Biochemist: How does a small binder cover greasy side chains on a β-sheet while satisfying the backbone and polar groups around them? That is the problem at this site on a Planctomycetota mannose-6-phosphate isomerase.

The target sequence is: MGKIVLEEKVKFSQQSYLSDTLFKSNNLLLELLCMEEGQEVISKITNSQVILLVVSGNGSLTQGSDTSTLKADSLVIFEGVEQFEIKASKQMTILQYVIPQP

The starting minibinder, 78 residues long, is: SRDEMLARLVASLRNFVKILDPSASEDALDRFASRLQAVIEEAQRRGLSGDHGNVLVIDLSTVPGLGEPFGALINAIQ

In silico complex, binder last:
């Protein structure tokens, strides 16, 4: 199996954000999120480690009442029961990795 | 604890590189993990991380030389 070439997977839609599954098994999920300016993703991920790496673009992350700025090279980690919202202020790509916790 | 969470982050990202680039040697993975851990520790020492309950956000773009581990991760994926 060769390398995954991320640039070949990047796709955008004006109607909604796109999510492309890069790898999936029983105990992990890796997705590429591609967002146009103004698009939003609301996620509910329970009992898992979640890692977000902003590959390009700008936006924000909201969890509860807290909002953080996202930009290229932002690294986000959280664990447990979370609902979070990502908003793109510019066209943005994010690598999302979800690892269920035992 | 934050220290335990960060250790799991490094272990998880090491595994991500192996999954995304199966040809990576264990030695290359160890070097990646060590570099990533050093970058994260430096960002924390410089106050470039913020806690919001269960969420830790680390911004490595403003620390000279700290972006290289993320570049290596992205290259391993691409």

Structural biologist: The structures and binding effects here are all computed, not measured, and may be mistaken. Each trial mutates the binder and is compared with the best design so far, the reference.

Biochemist: What does p.Phe16Tyr do in the first helix?

Structural biologist: It is predicted to weaken binding, so the start remains the reference. Phenylalanine rests against target Tyr97. Tyrosine also reaches target Leu28 and Ile99, but binder Ile19 loses Leu28. The added hydroxyl may fit poorly among these nonpolar groups.

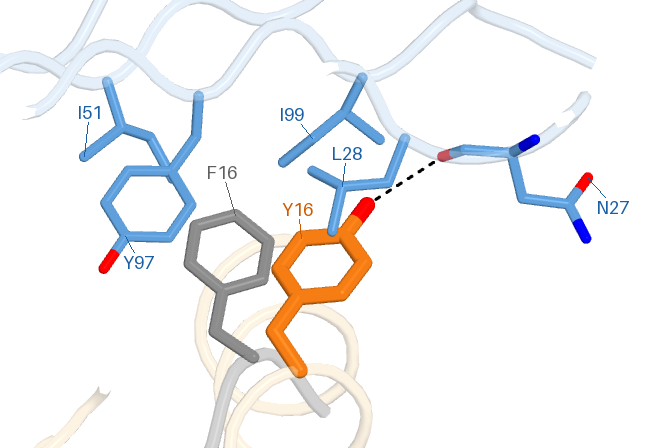
Binder p.Phe16Tyr is shown with the old side chain gray, the new one orange, and target residues, including Leu28, Tyr97 and Ile99, blue. Only one of the repeated predictions is pictured each time, with dashes for its possible hydrogen bonds; the text goes by what most predictions agree on, which may be fewer bonds.

Biochemist: And p.Val57Ile, in the second strand?

Structural biologist: Predicted affinity holds steady, and valine stays. Either side chain meets target Val76, so the extra carbon finds no new partner, while binder Val55 loses target Gln63.

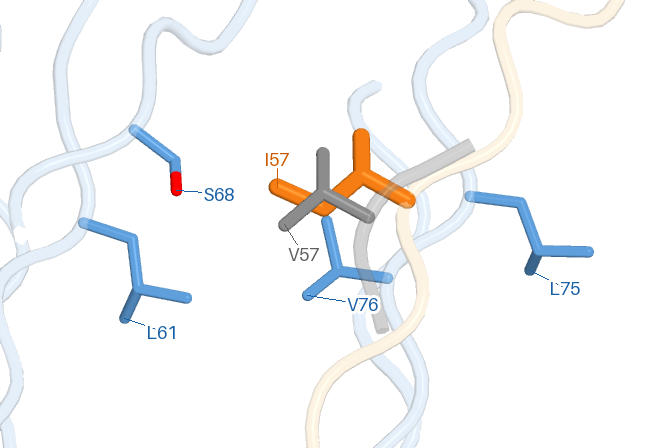
Binder p.Val57Ile appears beside target Ser68 and Val76.

Biochemist: What about p.Ile58Ala/p.Ile77Leu?

Structural biologist: The pair is expected to hurt and is dropped. In the reference, binder Ile58 joins target Leu75 through backbone hydrogen bonding and packing, and binder Ile77, in the third helix, touches target Leu6. The mutant cannot be placed reliably, so its contacts are unknown, and neither mutation can be blamed alone.

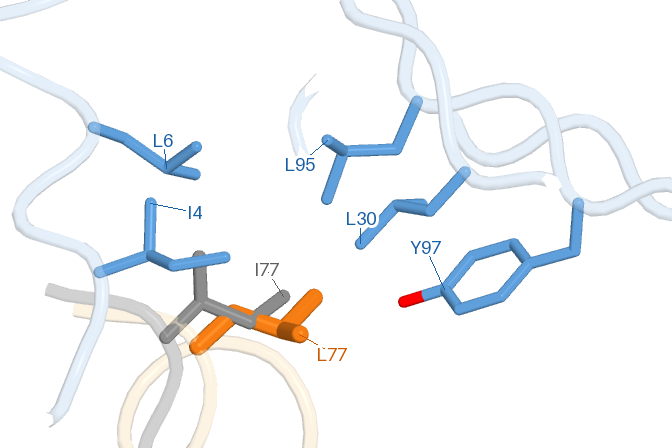
Binder p.Ile77Leu is drawn with target Leu6, Leu30 and Leu95.

Biochemist: How does p.Leu9Ala fare in the first helix?

Structural biologist: Predicted affinity rises, making this the reference. Leucine touches target Ile51 and Ile77, and alanine keeps only the latter. However, binder Ser12 now reaches target Ile99, binder Ile40 meets target Leu75, and binder Ile77 forms a backbone hydrogen bond with target Leu6. A smaller side chain may let the helices settle better against the sheet.

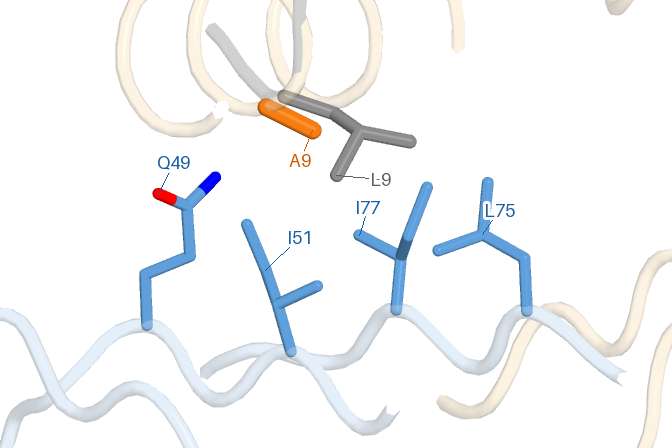
Binder p.Leu9Ala faces target Ile51 and Ile77.

Biochemist: And the same substitution in the second strand, p.Leu56Ala?

Structural biologist: It is predicted to be tolerated, without gain, so leucine stays. The backbone hydrogen bond to target Ile77 needs no particular side chain and survives, though binder Ser12 loses target Ile99.

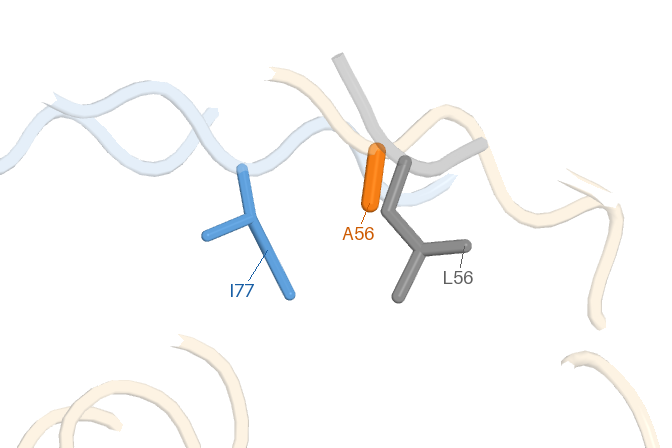
Binder p.Leu56Ala lies next to target Ile77.

Biochemist: What happens with p.Arg8Glu/p.Ile77Tyr?

Structural biologist: Together they are predicted to destabilize the complex, and neither is kept. Reversing the charge in the first helix removes a salt bridge to target Glu79, leaving glutamate just grazing target Gln49 and Gln101. Tyrosine loses the isoleucine's hold on target Leu6 and Leu95. Either loss could outweigh the new packing of binder Leu56 against target Ile77.

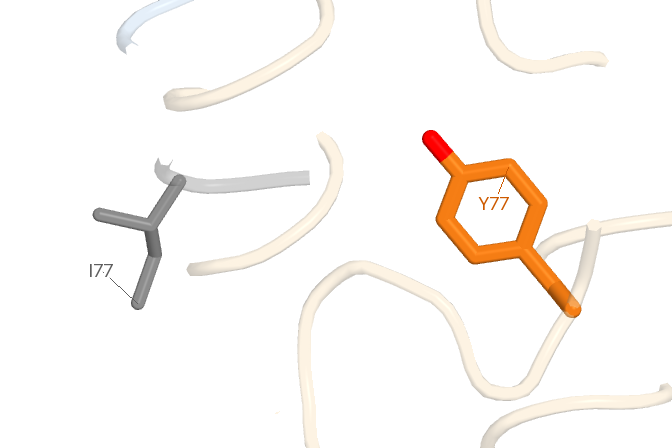
Binder p.Ile77Tyr is shown with the old binder overlaid on the new pose and no target residue near enough to draw.

Biochemist: Does p.Thr62Ile change anything?

Structural biologist: Predicted binding is about the same, and the reference stands. This loop threonine only brushes target Lys71, and isoleucine finds no lasting partner.

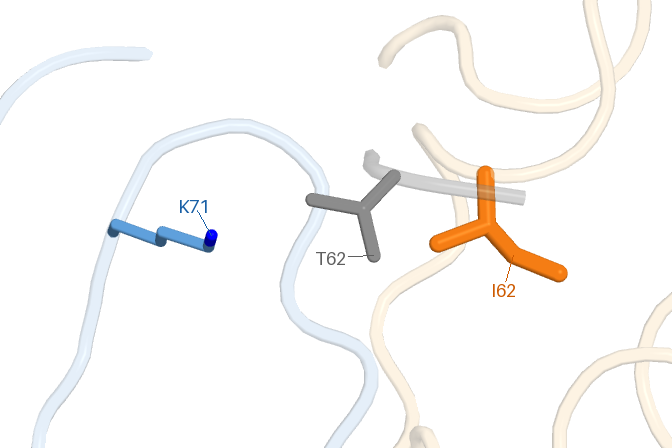
Binder p.Thr62Ile is pictured with target Lys71.

Biochemist: What comes of p.Phe16Val/p.Phe70Leu?

Structural biologist: The combination is predicted to strengthen binding and becomes the reference. Valine keeps target Leu30 and Tyr97 but gives up Leu95, while leucine, in the third helix, only skims target Leu53, where the ring had packed. Binder Ile19 gains target Leu30, although binder Ser12 loses target Ile99 and the backbone bond to target Leu6 disappears. Less bulk may ease the fit, but the two contributions cannot be separated.

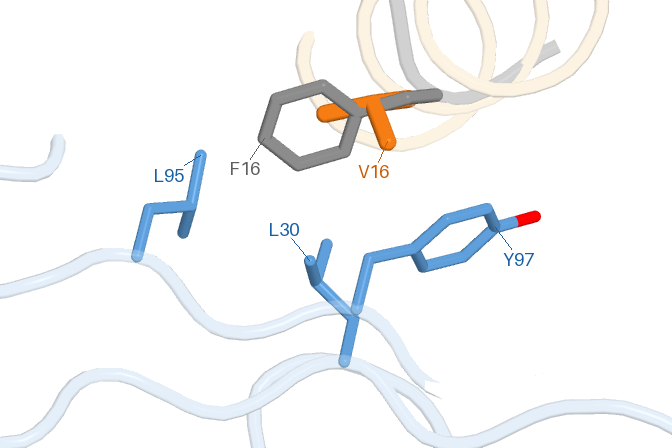
Binder p.Phe16Val sits among target Leu30, Leu95 and Tyr97.

Biochemist: How about p.Met5Lys, early in the first helix?

Structural biologist: It is expected to be neutral, so methionine remains. Lysine retains target Glu79 but loses target Ile77. Perhaps in compensation, binder Asn54 hydrogen-bonds to that glutamate's backbone and binder Leu56 covers that isoleucine.

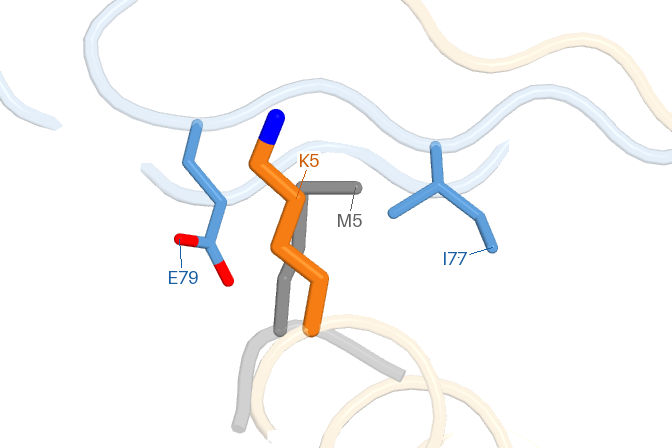
Binder p.Met5Lys is seen with target Ile77 and Glu79.

Biochemist: And p.Val16Trp/p.Asn54Arg?

Structural biologist: Predicted affinity falls, and both are set aside. Tryptophan adds target Ile51 and Leu95 to valine's partners, but binder Ile19 loses target Leu30. Binder loop position 54 has only glancing contacts around target Glu79 either way. The tyrosine trial suggests that a large ring at binder position 16 displaces its neighbour, though arginine could contribute here.

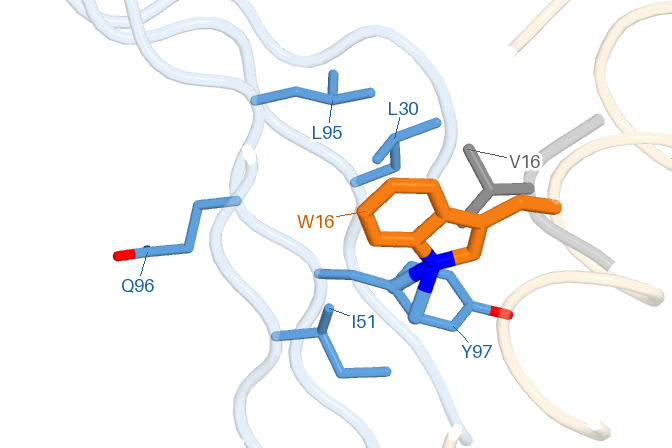
Binder p.Val16Trp is displayed against target Leu30, Ile51, Leu95 and Tyr97.

Biochemist: What does p.Ile74Val do in the third helix?

Structural biologist: It leaves predicted affinity level and is not adopted. Neither residue touches the target consistently in this comparison, though binder Leu56 gains packing against target Ile77.

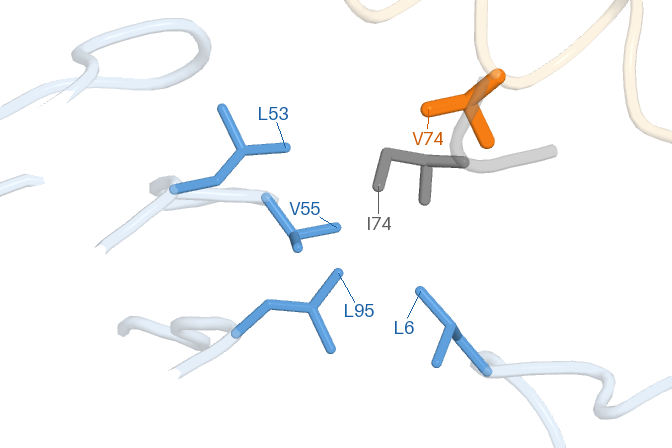
Binder p.Ile74Val is shown with target Leu6, Leu53 and Leu95.

Biochemist: And p.Gly50Glu, in the first strand?

Structural biologist: That is predicted to stabilize the complex, and it joins the reference. Glycine has no steady partner, whereas glutamate hydrogen-bonds to target Ser68, a plausible source of the gain. The first helix also trades contacts: binder Met5 gains target Phe78 and binder Val16 gains target Leu28 and Ile99, while some contacts with target Tyr97 and Leu75 lapse.

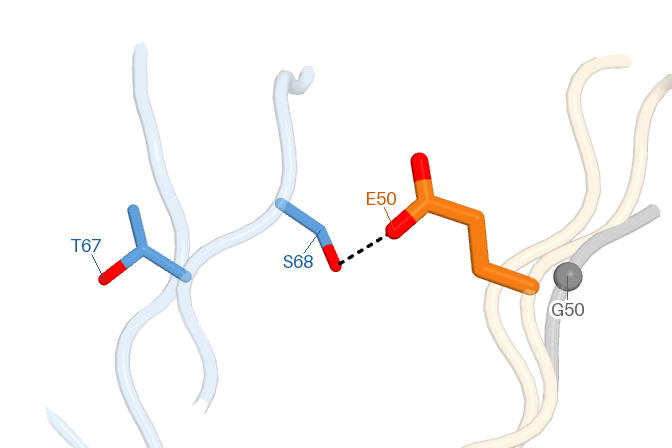
Binder p.Gly50Glu appears alongside target Thr67 and Ser68.

Biochemist: What about p.Gln78Asp at the C-terminus?

Structural biologist: No appreciable change in binding is predicted, so glutamine stays. Aspartate loses a backbone hydrogen bond to target Ile4. The first helix's contact trade also reverses without net cost, hinting that it is not what makes binder Glu50 useful.

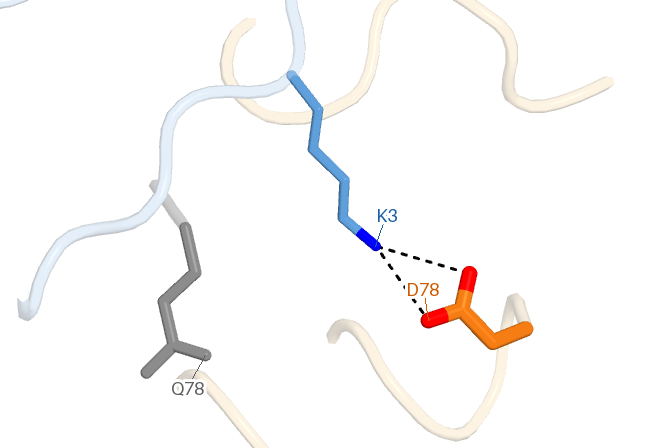
Binder p.Gln78Asp is drawn near target Lys3, with the old binder superimposed on the new pose.

Biochemist: How does p.Leu6Ile/p.Leu66Ala compare?

Structural biologist: This pair is predicted to be advantageous and is carried forward. Binder Leu6, in the first helix, lightly touches target Ile77, and binder Leu66, in the third, leans on target Asp73. Neither replacement keeps a stable contact, so the contacts do not explain the gain.

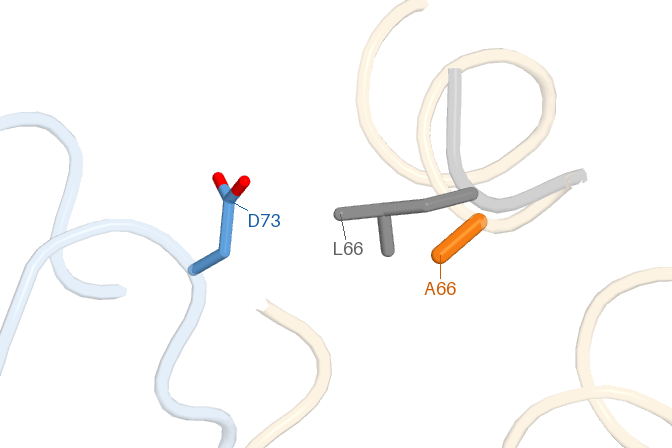
Binder p.Leu66Ala is pictured with target Asp73.

Biochemist: And p.Leu73Met/p.Asn75Leu, both in the third helix?

Structural biologist: They are expected neither to help nor to hurt, and the reference stands. Methionine keeps target Leu53 and replaces a backbone-mediated hydrogen bond to target Tyr97 with packing. Binder position 75 loses faint contact with the target's N-terminus, and binder Ile74 loses target Leu53.

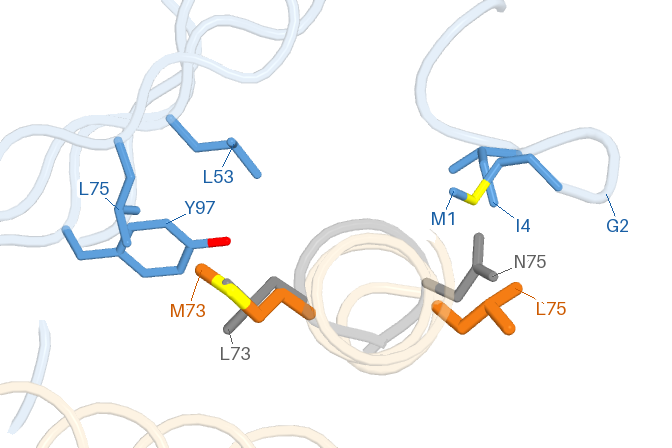
Binder p.Leu73Met/p.Asn75Leu is shown with target Met1, Gly2, Leu53 and Tyr97.

Biochemist: What does p.Leu56Val do?

Structural biologist: Predicted affinity hardly moves, so leucine is retained. Valine preserves the backbone bond to target Ile77 but not the packing, and binder Ile58 stops packing against target Leu75. As with alanine, the backbone seems to be what counts at this strand position.

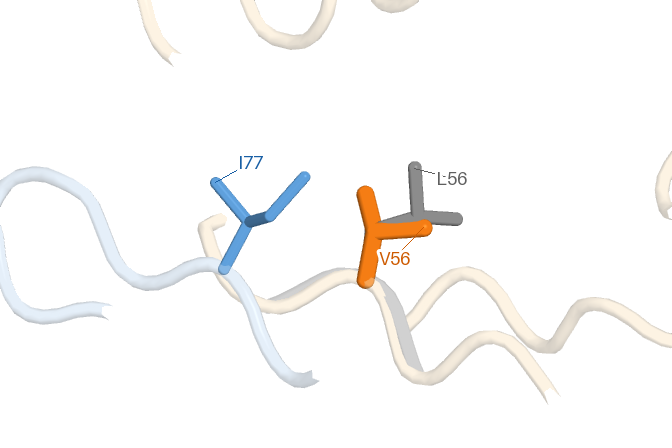
Binder p.Leu56Val lies beside target Ile77.

Biochemist: And p.Gln78Val?

Structural biologist: It is predicted to be tolerated but brings no benefit and is not kept. Glutamine rests on target Ile4, while valine has no persistent contact. Along with the aspartate trial, this suggests that the terminal residue contributes little.

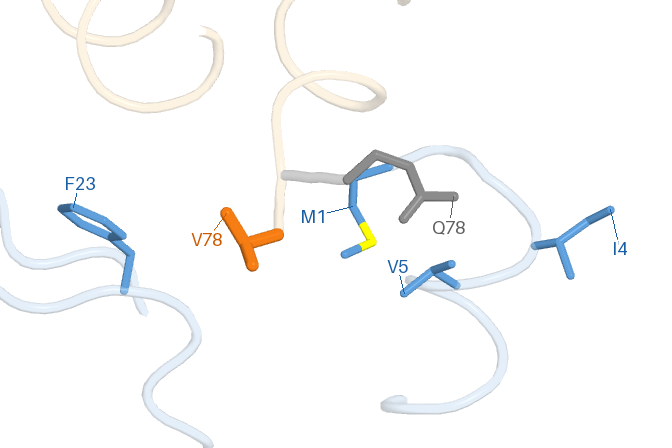
Binder p.Gln78Val appears with target Ile4, Val5 and Phe23.

Biochemist: What happens with p.Ser12Leu/p.Leu60Lys?

Structural biologist: Predicted affinity falls sharply, and the reference is retained. In the first helix, leucine presses against target Gln49, Ile51 and Ile99 but cannot make serine's hydrogen bond to Gln49. In the loop, lysine still touches target Asp73 but loses the backbone bond to it and the packing against target Leu75. Other contacts shift too, including those of binder Ile77. The lost hydrogen bonds may be responsible, though neither mutation is tested alone.

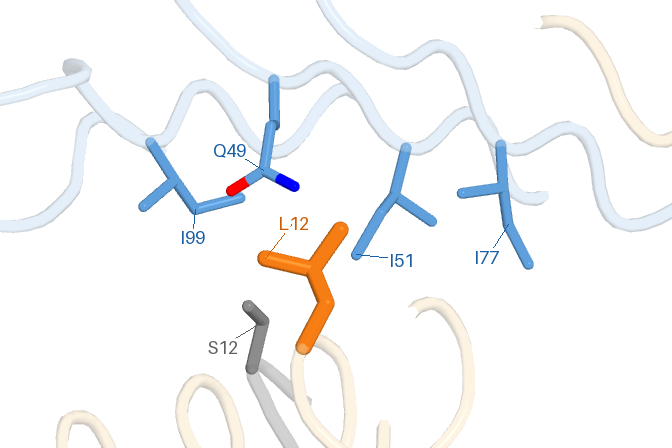
Binder p.Ser12Leu faces target Gln49, Ile51 and Ile99.

Biochemist: Which design ranks best overall?

Structural biologist: The one carrying p.Leu6Ile/p.Leu9Ala/p.Phe16Val/p.Gly50Glu/p.Leu66Ala/p.Phe70Leu. It is predicted to bind far better than the start, with a confidently modelled interface.

Its sequence is: SRDEMIARAVASLRNVVKILDPSASEDALDRFASRLQAVIEEAQRRGLSEDHGNVLVIDLSTVPGAGEPLGALINAIQ

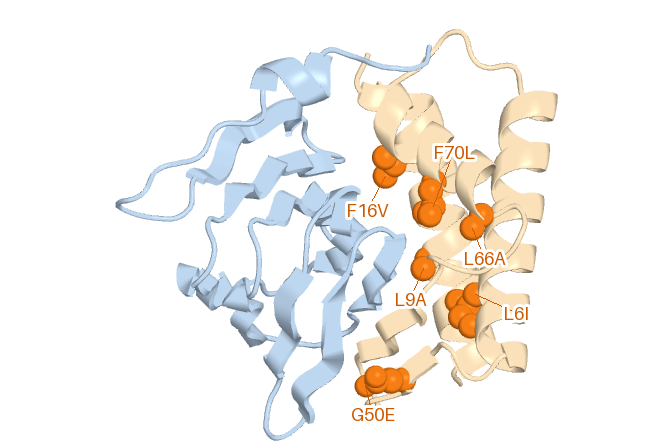
The whole complex shows the target in pale blue and the binder in pale orange, with side chains that differ from the start as orange spheres.

Biochemist: So what does this target want from a binder?

Structural biologist: The predictions favor a paired strand flanked by hydrophobic packing. The backbones of binder Asn54, Leu56, Ile58 and Leu60 hydrogen-bond to target Glu79, Ile77, Leu75 and Asp73, respectively. Aliphatic side chains cover the sheet: binder Leu13 meets target Ile51, binder Ile19 and Leu20 meet target Phe23 and Leu28, and binder Leu70, Leu73 and Ile77 lie over the patch around target Leu53 and Leu95. Alanine is preferred to leucine at binder position 9, and a compact residue such as valine appears to suit position 16.

Around this core, the models favor matched polar partners: binder Arg8 with target Glu79, binder Ser12 with target Gln49, binder Glu50 with target Ser68, and binder Asp59 with target Lys71. Binder positions 56, 62 and 78 look permissive.

The predictions argue against large rings at binder position 16. On the less direct evidence of paired mutations, they also discourage reversing the charge at 8, putting a bulky hydrophobe at 12, trimming 58, charging 60 or replacing the isoleucine at 77. At this site, a side chain that touches more of the target is not necessarily predicted to bind it better.